# Designing a minibinder for an HTH crp-type domain

The binder covers a surface of helices and connecting loops, where aromatic and aliphatic side chains lie among acidic and basic ones. This surface belongs to the target, an HTH crp-type domain-containing protein from Eubacteriales. The binder has 79 residues and meets it with two helices.

Target sequence: MNKLEFFTNDRYLVLKTLYEHQIEINNSEICPITQQEIADAIGCSKAKINMVLNELIDNGYVKIYNNTKGRYVLTEEAKKIMKKFKS

Starting binder sequence: SDAAKAAMKKKNRRIEKKFKKVNKKARRAARRAAGGGGDDDDDDDDDDDGLSLPTLRARVRSLRSALNQLVSVMIVLLD

Folding the sequences together gives this model.
Amino acid sequence: MNKLEFFTNDRYLVLKTLYEHQIEINNSEICPITQQEIADAIGCSKAKINMVLNELIDNGYVKIYNNTKGRYVLTEEAKKIMKKFKS
Amino acid sequence: SDAAKAAMKKKNRRIEKKFKKVNKKARRAARRAAGGGGDDDDDDDDDDDGLSLPTLRARVRSLRSALNQLVSVMIVLLD
């Protein structure tokens, strides 16, 4: 799946939502937001968000911080994509 | 081509802003329909549209689809 097809099914919107909730703690950047809160922010089901988050994790864009749901970390590849859109 | 990239980023930001605003209205309408709101209200005046919950949800879906398509084009252009 190329990048164009990967980001056509809400994957960018979920990634962007995580980026918007990113905060810095001790030189670590953490996105403290739950799946339900992401679903509310995007206007879709929690089941859809769970599926999209797993795809983002499997493709190297998101990690779960300290095995705790509701705390996500964006990888460097995800940050590169977000920076391209902002500039 | 830099002008095209800038125009697409501006369009993306504008559609995202509209999407978030409409989604906020839909969430408020859903909360009222569930009987949790009562009447306080108010807020920032973003709910003067009078749109029904099904209409708001349809608009959210339409805006989300537009964003997904625009993002796909932008990723190719920015690469």

Every structure here, and every gain, loss or tie, is estimated by computation and has not been measured. All mutations are in the binder. Each mutant is built on and compared with the template, the best design up to that point.

## The middle of the second helix

What happens when Arg64 goes to Val and Ile75 to Val? Arg64 forms a salt bridge with the target's Asp10, packs against Asp10 and Leu13, and hydrogen-bonds to the backbone of Ile42 and Gly43. Ile75 rests on the target's Phe7 and Phe85.

The result is a large predicted loss, and the template stays. The mutant cannot be placed on the target with confidence. Both side chains are shorter and one loses its charge, but their effects cannot be separated here.

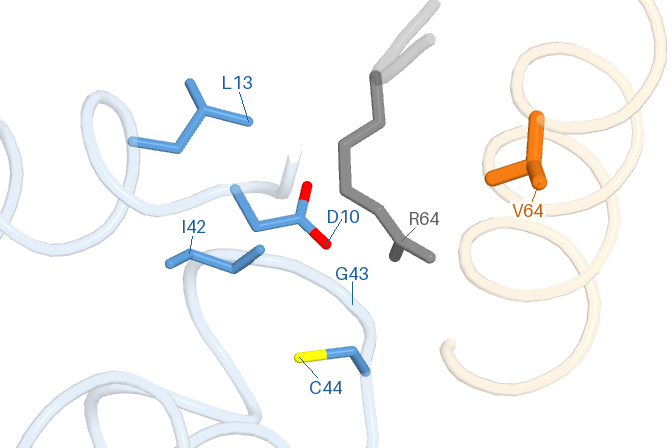
Arg64 to Val, laid onto the template's pose near Asp10, Leu13, Ile42 and Gly43, with the old side chain gray, the new one orange and target residues blue. Here and below, any dashes link polar atoms that lie close in one sampled model; the text goes by what most predictions agree on, which may be fewer bonds.

What does Val71 to Gly do? The valine packs against the target's Tyr12 and Phe85.

The modelled interface improves greatly, and this mutant becomes the template. Gly71 only grazes the two rings, but the binder's Asn12 gains a hydrogen bond to the target's Tyr12, Asn68 packs on its Leu13, and Ser72 on its Phe7. Lys9 loses a hydrogen bond to the target's Ser87 backbone. Although glycine usually destabilizes a helix, removing the side chain may let this one settle more snugly.

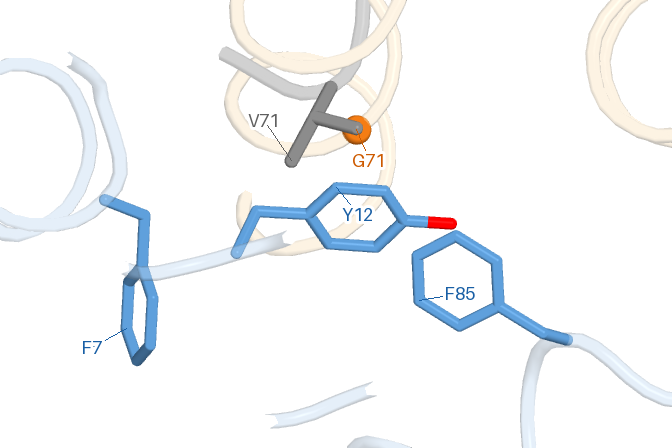
Val71 to Gly, with the target's Phe7, Tyr12 and Phe85.

## Contacts along both helices

How does Lys9 to Leu fare? In the first helix, Lys9 hydrogen-bonds to the backbone of the target's Lys84.

Predicted binding is essentially unchanged, so Lys9 is kept. The leucine packs on the target's Phe85, and this nonpolar contact may make up for the missing hydrogen bond.

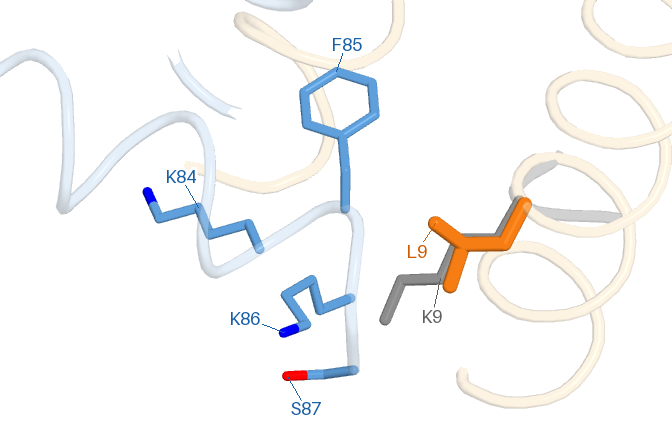
Lys9 to Leu, beside the target's Lys84, Phe85 and Ser87.

What follows from Gly71 to Tyr together with Val76 to Leu? Gly71 lies lightly against the target's Tyr12 and Phe85, while Val76 packs on its Lys3 and Leu4.

The mutant ranks worse and is set aside. Tyr71 packs on the target's Tyr12 and Leu13, but Leu76 only brushes Leu4. The binder's Asn12 loses its hydrogen bond to Tyr12, and other polar contacts shift. The added bulk may disturb how the helix sits, though either mutation could be responsible.

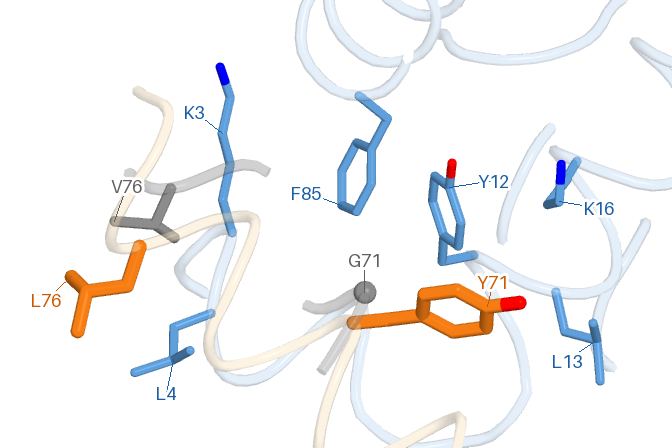
Gly71 to Tyr and Val76 to Leu, with the target's Lys3, Leu4, Tyr12 and Leu13.

What is the effect of Gln69 to Thr? Gln69, in the second helix, has no steady contact with the target.

The mutant ranks about level with the template, which is retained. Threonine makes no lasting contact either, so the interface probably has little stake in this swap.

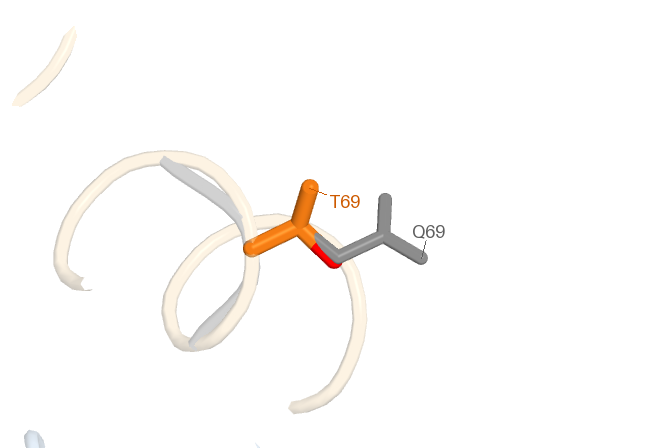
Gln69 to Thr, with no target residue near enough to be drawn.

## Charged contacts and the binder's ends

What comes of pairing Glu16 to Asp with Arg64 to Tyr? Glu16 forms a salt bridge with the target's Lys16 and lies near its like-charged Glu20. Arg64 pairs with the target's Asp10, packs on Leu13 and Ile42, and hydrogen-bonds to the Gly43 backbone.

Predicted binding is sharply reduced, and neither mutation is adopted. No reliable pose emerges. Aspartate preserves a charge whereas tyrosine removes one, but the pair alone cannot show which matters.

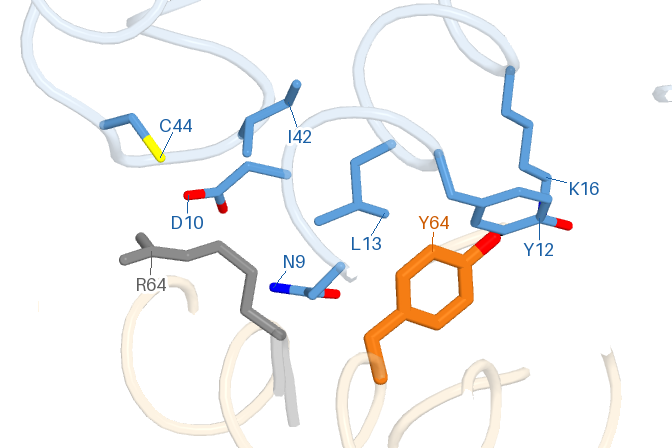
Arg64 to Tyr, with the target's Asp10, Leu13 and Ile42.

What about Arg64 to Leu on its own? The arginine again starts from its salt bridge to the target's Asp10 and its contacts with Leu13, Ile42 and Gly43.

This mutation is predicted to diminish binding greatly, so Arg64 stays. The mutant has no dependable placement on the target. Leucine could offer nonpolar packing, but it has no charge or side-chain hydrogen-bond donor, which suggests that arginine's long reach and polar tip anchor the binder.

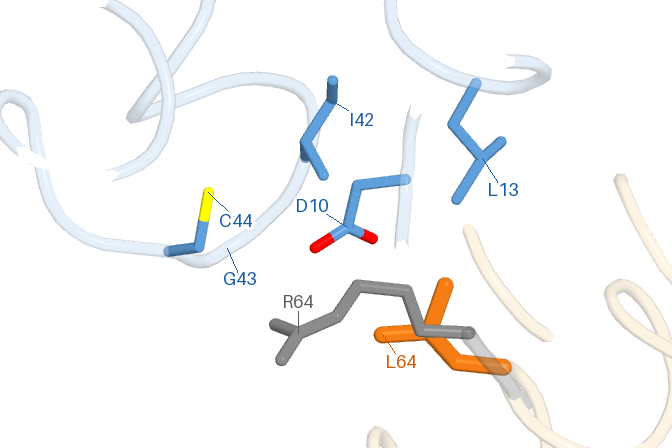
Arg64 to Leu, laid onto the template's pose beside the target's Asp10, Leu13, Ile42 and Gly43.

How does the interface respond to Asp79 to His? The binder's last residue forms salt bridges with the target's Lys3 and Lys84.

The modelled interface deteriorates, and Asp79 is retained. Histidine makes only glancing contact with the target's Ile81 and Lys84, although the binder's Lys9 regains its hydrogen bond to the Ser87 backbone. A mostly neutral ring is probably a poor substitute for an acid between lysines.

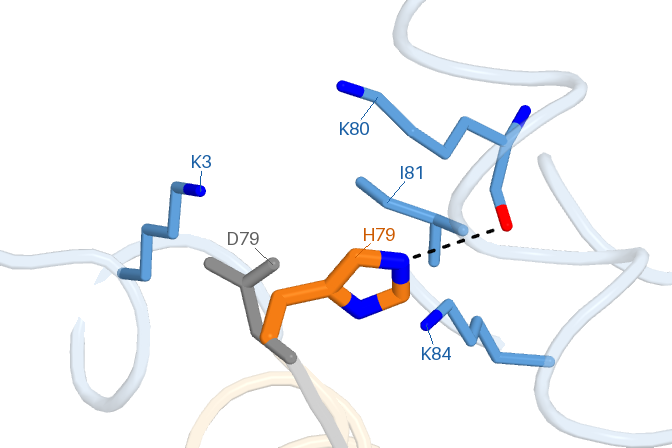
Asp79 to His, with the target's Lys3, Ile81 and Lys84.

Where does Lys9 to Ser lead? The lysine reaches the backbone of the target's Lys84 with a hydrogen bond.

It brings a predicted loss and is not kept. Serine has no steady contact with the target. Since leucine is tolerated here, the likely need is for enough length to reach the target, whether the side chain is charged or not.

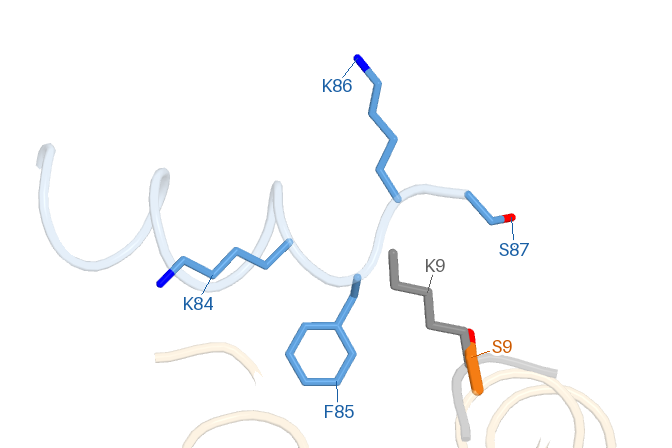
Lys9 to Ser, near the target's Lys84, Phe85 and Ser87.

## Nonpolar side chains of both helices

What does Phe19 to Leu change? This ring on the first helix packs against the target's Ile42.

The predicted effect is neutral, and the template keeps Phe19. Leu19 packs on the target's Leu13 instead, while the binder's Val60 and Arg64 pick up packing on Gly43 and Cys44, respectively. This aliphatic patch seems to accept either hydrophobic side chain.

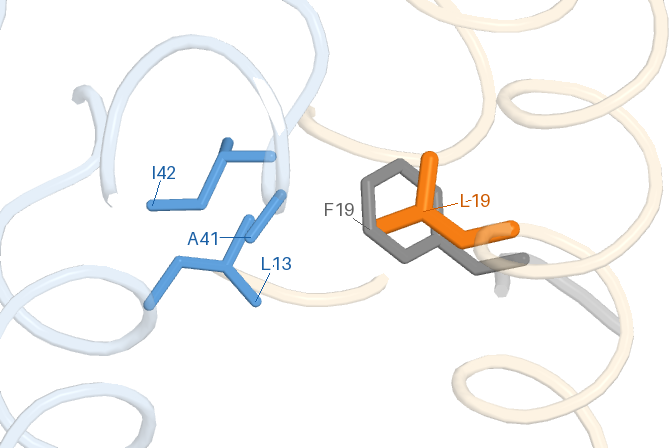
Phe19 to Leu, with the target's Leu13, Ala41 and Ile42.

How does Val76 to Leu perform alone? Val76 sits against the target's Lys3 and Leu4.

The mutant ranks worse, leaving the template as it is. Leu76 holds no steady contact, the binder's Val73 comes off the target's Leu4, and Arg27 loses its salt bridge to the target's Asp40. Compact valine apparently fits better than the longer leucine. This mutation could also account for the earlier loss alongside Tyr71, so the tyrosine's own effect remains unknown.

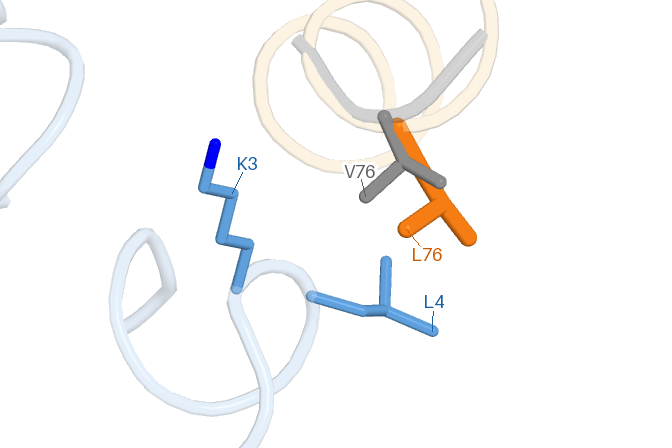
Val76 to Leu, beside the target's Lys3 and Leu4.

What results from Leu67 to Lys plus Leu78 to Phe? Leu67 packs on the target's Leu13, and Leu78 on its Lys84 and Phe85.

The predicted loss is large, and both leucines stay. The mutant finds no convincing pose. A charge next to the target's Leu13 could be costly, as could a bulky ring beside its Phe85, but neither is tested alone.

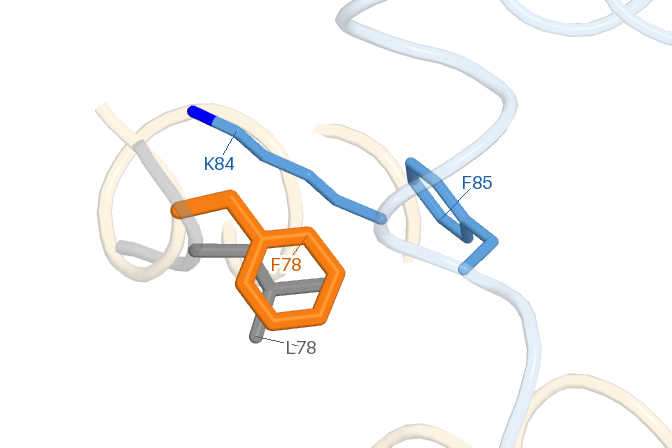
Leu78 to Phe, laid onto the template's pose with the target's Lys84 and Phe85.

## The first helix, the loop and the second helix

What happens with Ile15 to Leu and Asp49 to Ala? Ile15 is in the first helix and Asp49 in the connecting loop, and neither has a steady target contact.

Predicted binding is improved, and both mutations enter the template. The new residues also lack steady contacts, so the interface does not explain the gain. Leucine favors helices more than isoleucine does, and alanine removes a charge from a very acidic stretch, but either contribution is conjecture.

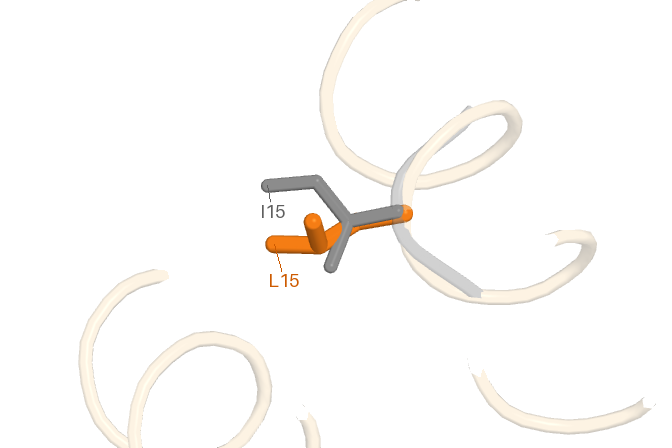
Ile15 to Leu, with no target residue close enough to be shown.

How do Lys20 to Arg and Leu67 to Phe fare together? Lys20 forms a salt bridge with the target's Glu20, and Leu67 rests on its Leu13.

The mutant ranks far worse and is dropped. Yet Arg20 keeps the salt bridge and adds a hydrogen bond to the target's Ala41 backbone, while Phe67 packs on its Tyr12, Leu13 and Lys16. Further packing appears elsewhere too. These contacts do not account for the loss or single out either mutation, and they show that touching more of the target need not help.

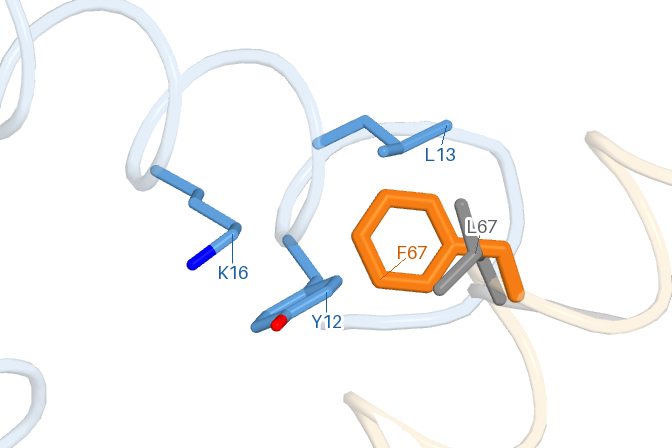
Leu67 to Phe, with the target's Tyr12, Leu13 and Lys16.

What does Glu16 to Asp do by itself? Glu16 pairs with the target's Lys16 while lying close to its Glu20.

The mutation is predicted to boost binding and joins the template. Asp16 keeps both the salt bridge and the like-charged neighbor, and the binder's Lys20 now lies near the target's Lys16, another like charge. The shorter acid may sit more comfortably, but the contacts offer no clear reason for the gain.

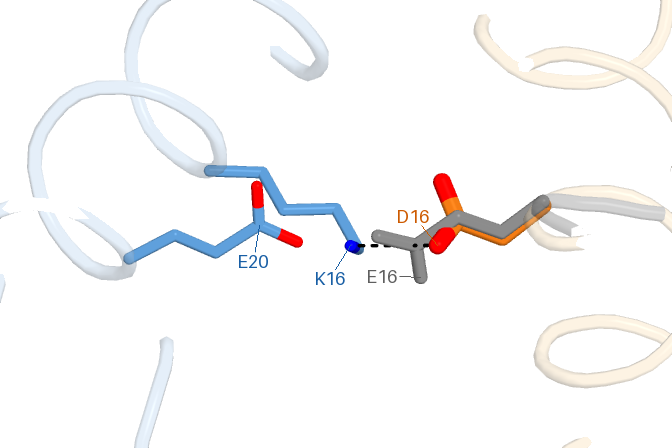
Glu16 to Asp, with the target's Lys16 and Glu20.

And Arg64 to Tyr as a single mutation? Here Arg64 forms its salt bridge with the target's Asp10, packs on Leu13 and hydrogen-bonds to the Gly43 backbone.

Predicted binding is greatly reduced, and the arginine remains. Once more the pose is too uncertain to read. Like valine and leucine, tyrosine cannot supply the positive charge that the target's Asp10 probably calls for. It is thus the likely cause of the earlier loss in combination with Asp16.

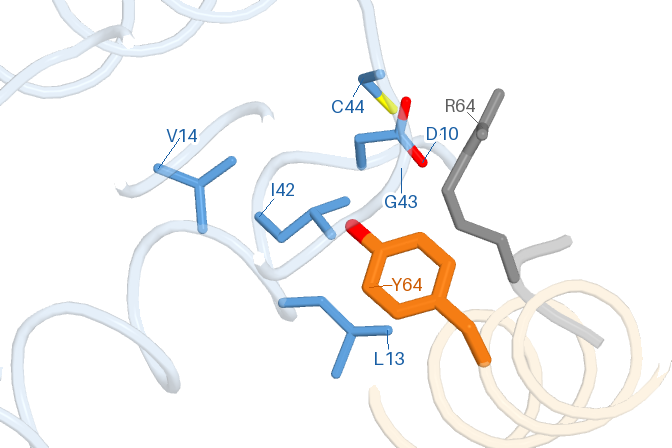
Arg64 to Tyr, among the target's Asp10, Leu13, Ile42 and Gly43.

What follows from Val60 to Ile with Ser72 to Ile? Val60 just grazes the target's Ile42 and Gly43. Ser72 packs on its Leu4 and Phe7 and hydrogen-bonds to the backbone of Phe7 and Thr8.

The modelled interface deteriorates badly, and the template stands. Ile60 has no steady contact. Ile72 packs on the target's Leu4, Phe7 and Thr8 but lacks serine's hydrogen bonds, and the binder's Asn68 loses its packing on Thr8 and Asp10 and its bond to the Asp10 backbone. Bulk at position 72 may pry this polar patch apart, though a role for Ile60 cannot be excluded.

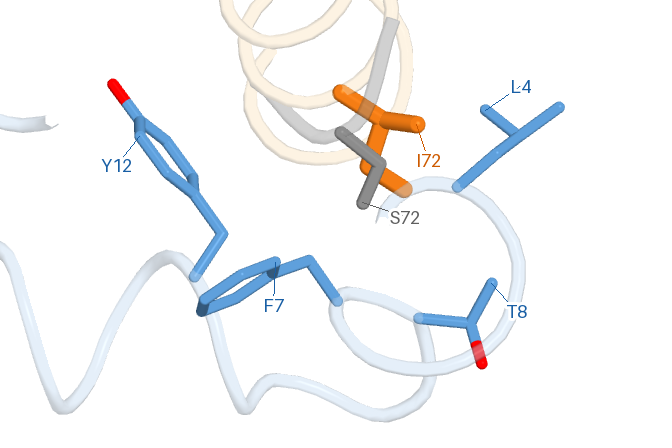
Ser72 to Ile, with the target's Leu4, Phe7, Thr8 and Tyr12.

## What this target wants from a binder

The best design overall carries Ile15 to Leu, Glu16 to Asp, Asp49 to Ala and Val71 to Gly. It ranks far better than the starting binder, and its interface is predicted with confidence.

Final binder sequence: SDAAKAAMKKKNRRLDKKFKKVNKKARRAARRAAGGGGDDDDDDDDDDAGLSLPTLRARVRSLRSALNQLGSVMIVLLD

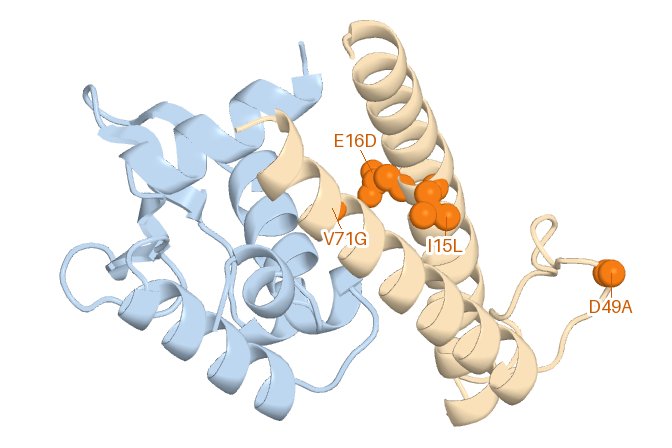
The final complex, with the target pale blue, the binder pale orange and the side chains that differ from the start as orange spheres.

On the binder's second helix, the predictions favor arginine at position 64, pairing with the target's Asp10 and reaching its Gly43 backbone, and glycine over valine at 71, opposite Tyr12 and Phe85. The polar Asn68 and Ser72 bond to the target's backbone around Phe7 to Asp10. Leu67, Ile75 and Leu78 cover its Leu13, Phe7 and Phe85, although their individual importance is untested. Position 76 prefers compact valine against the target's Leu4, and position 79 an acid near its Lys84.

On the first helix, the predictions favor aspartate at 16 facing the target's Lys16, a side chain at 9 long enough to reach its Lys84 or Phe85, and a hydrophobic residue at 19. The binder's Asn12, Lys20 and Asn23 add polar contacts. Leu15 and Ala49 are favored as a pair, without steadily touching the target.

The changes to avoid, by these predictions, are removing the charge at 64 or 79, shortening position 9 to serine and lengthening 76 to leucine. Added bulk at 67, 72 or 78 also calls for caution, though the evidence there comes only from double mutants.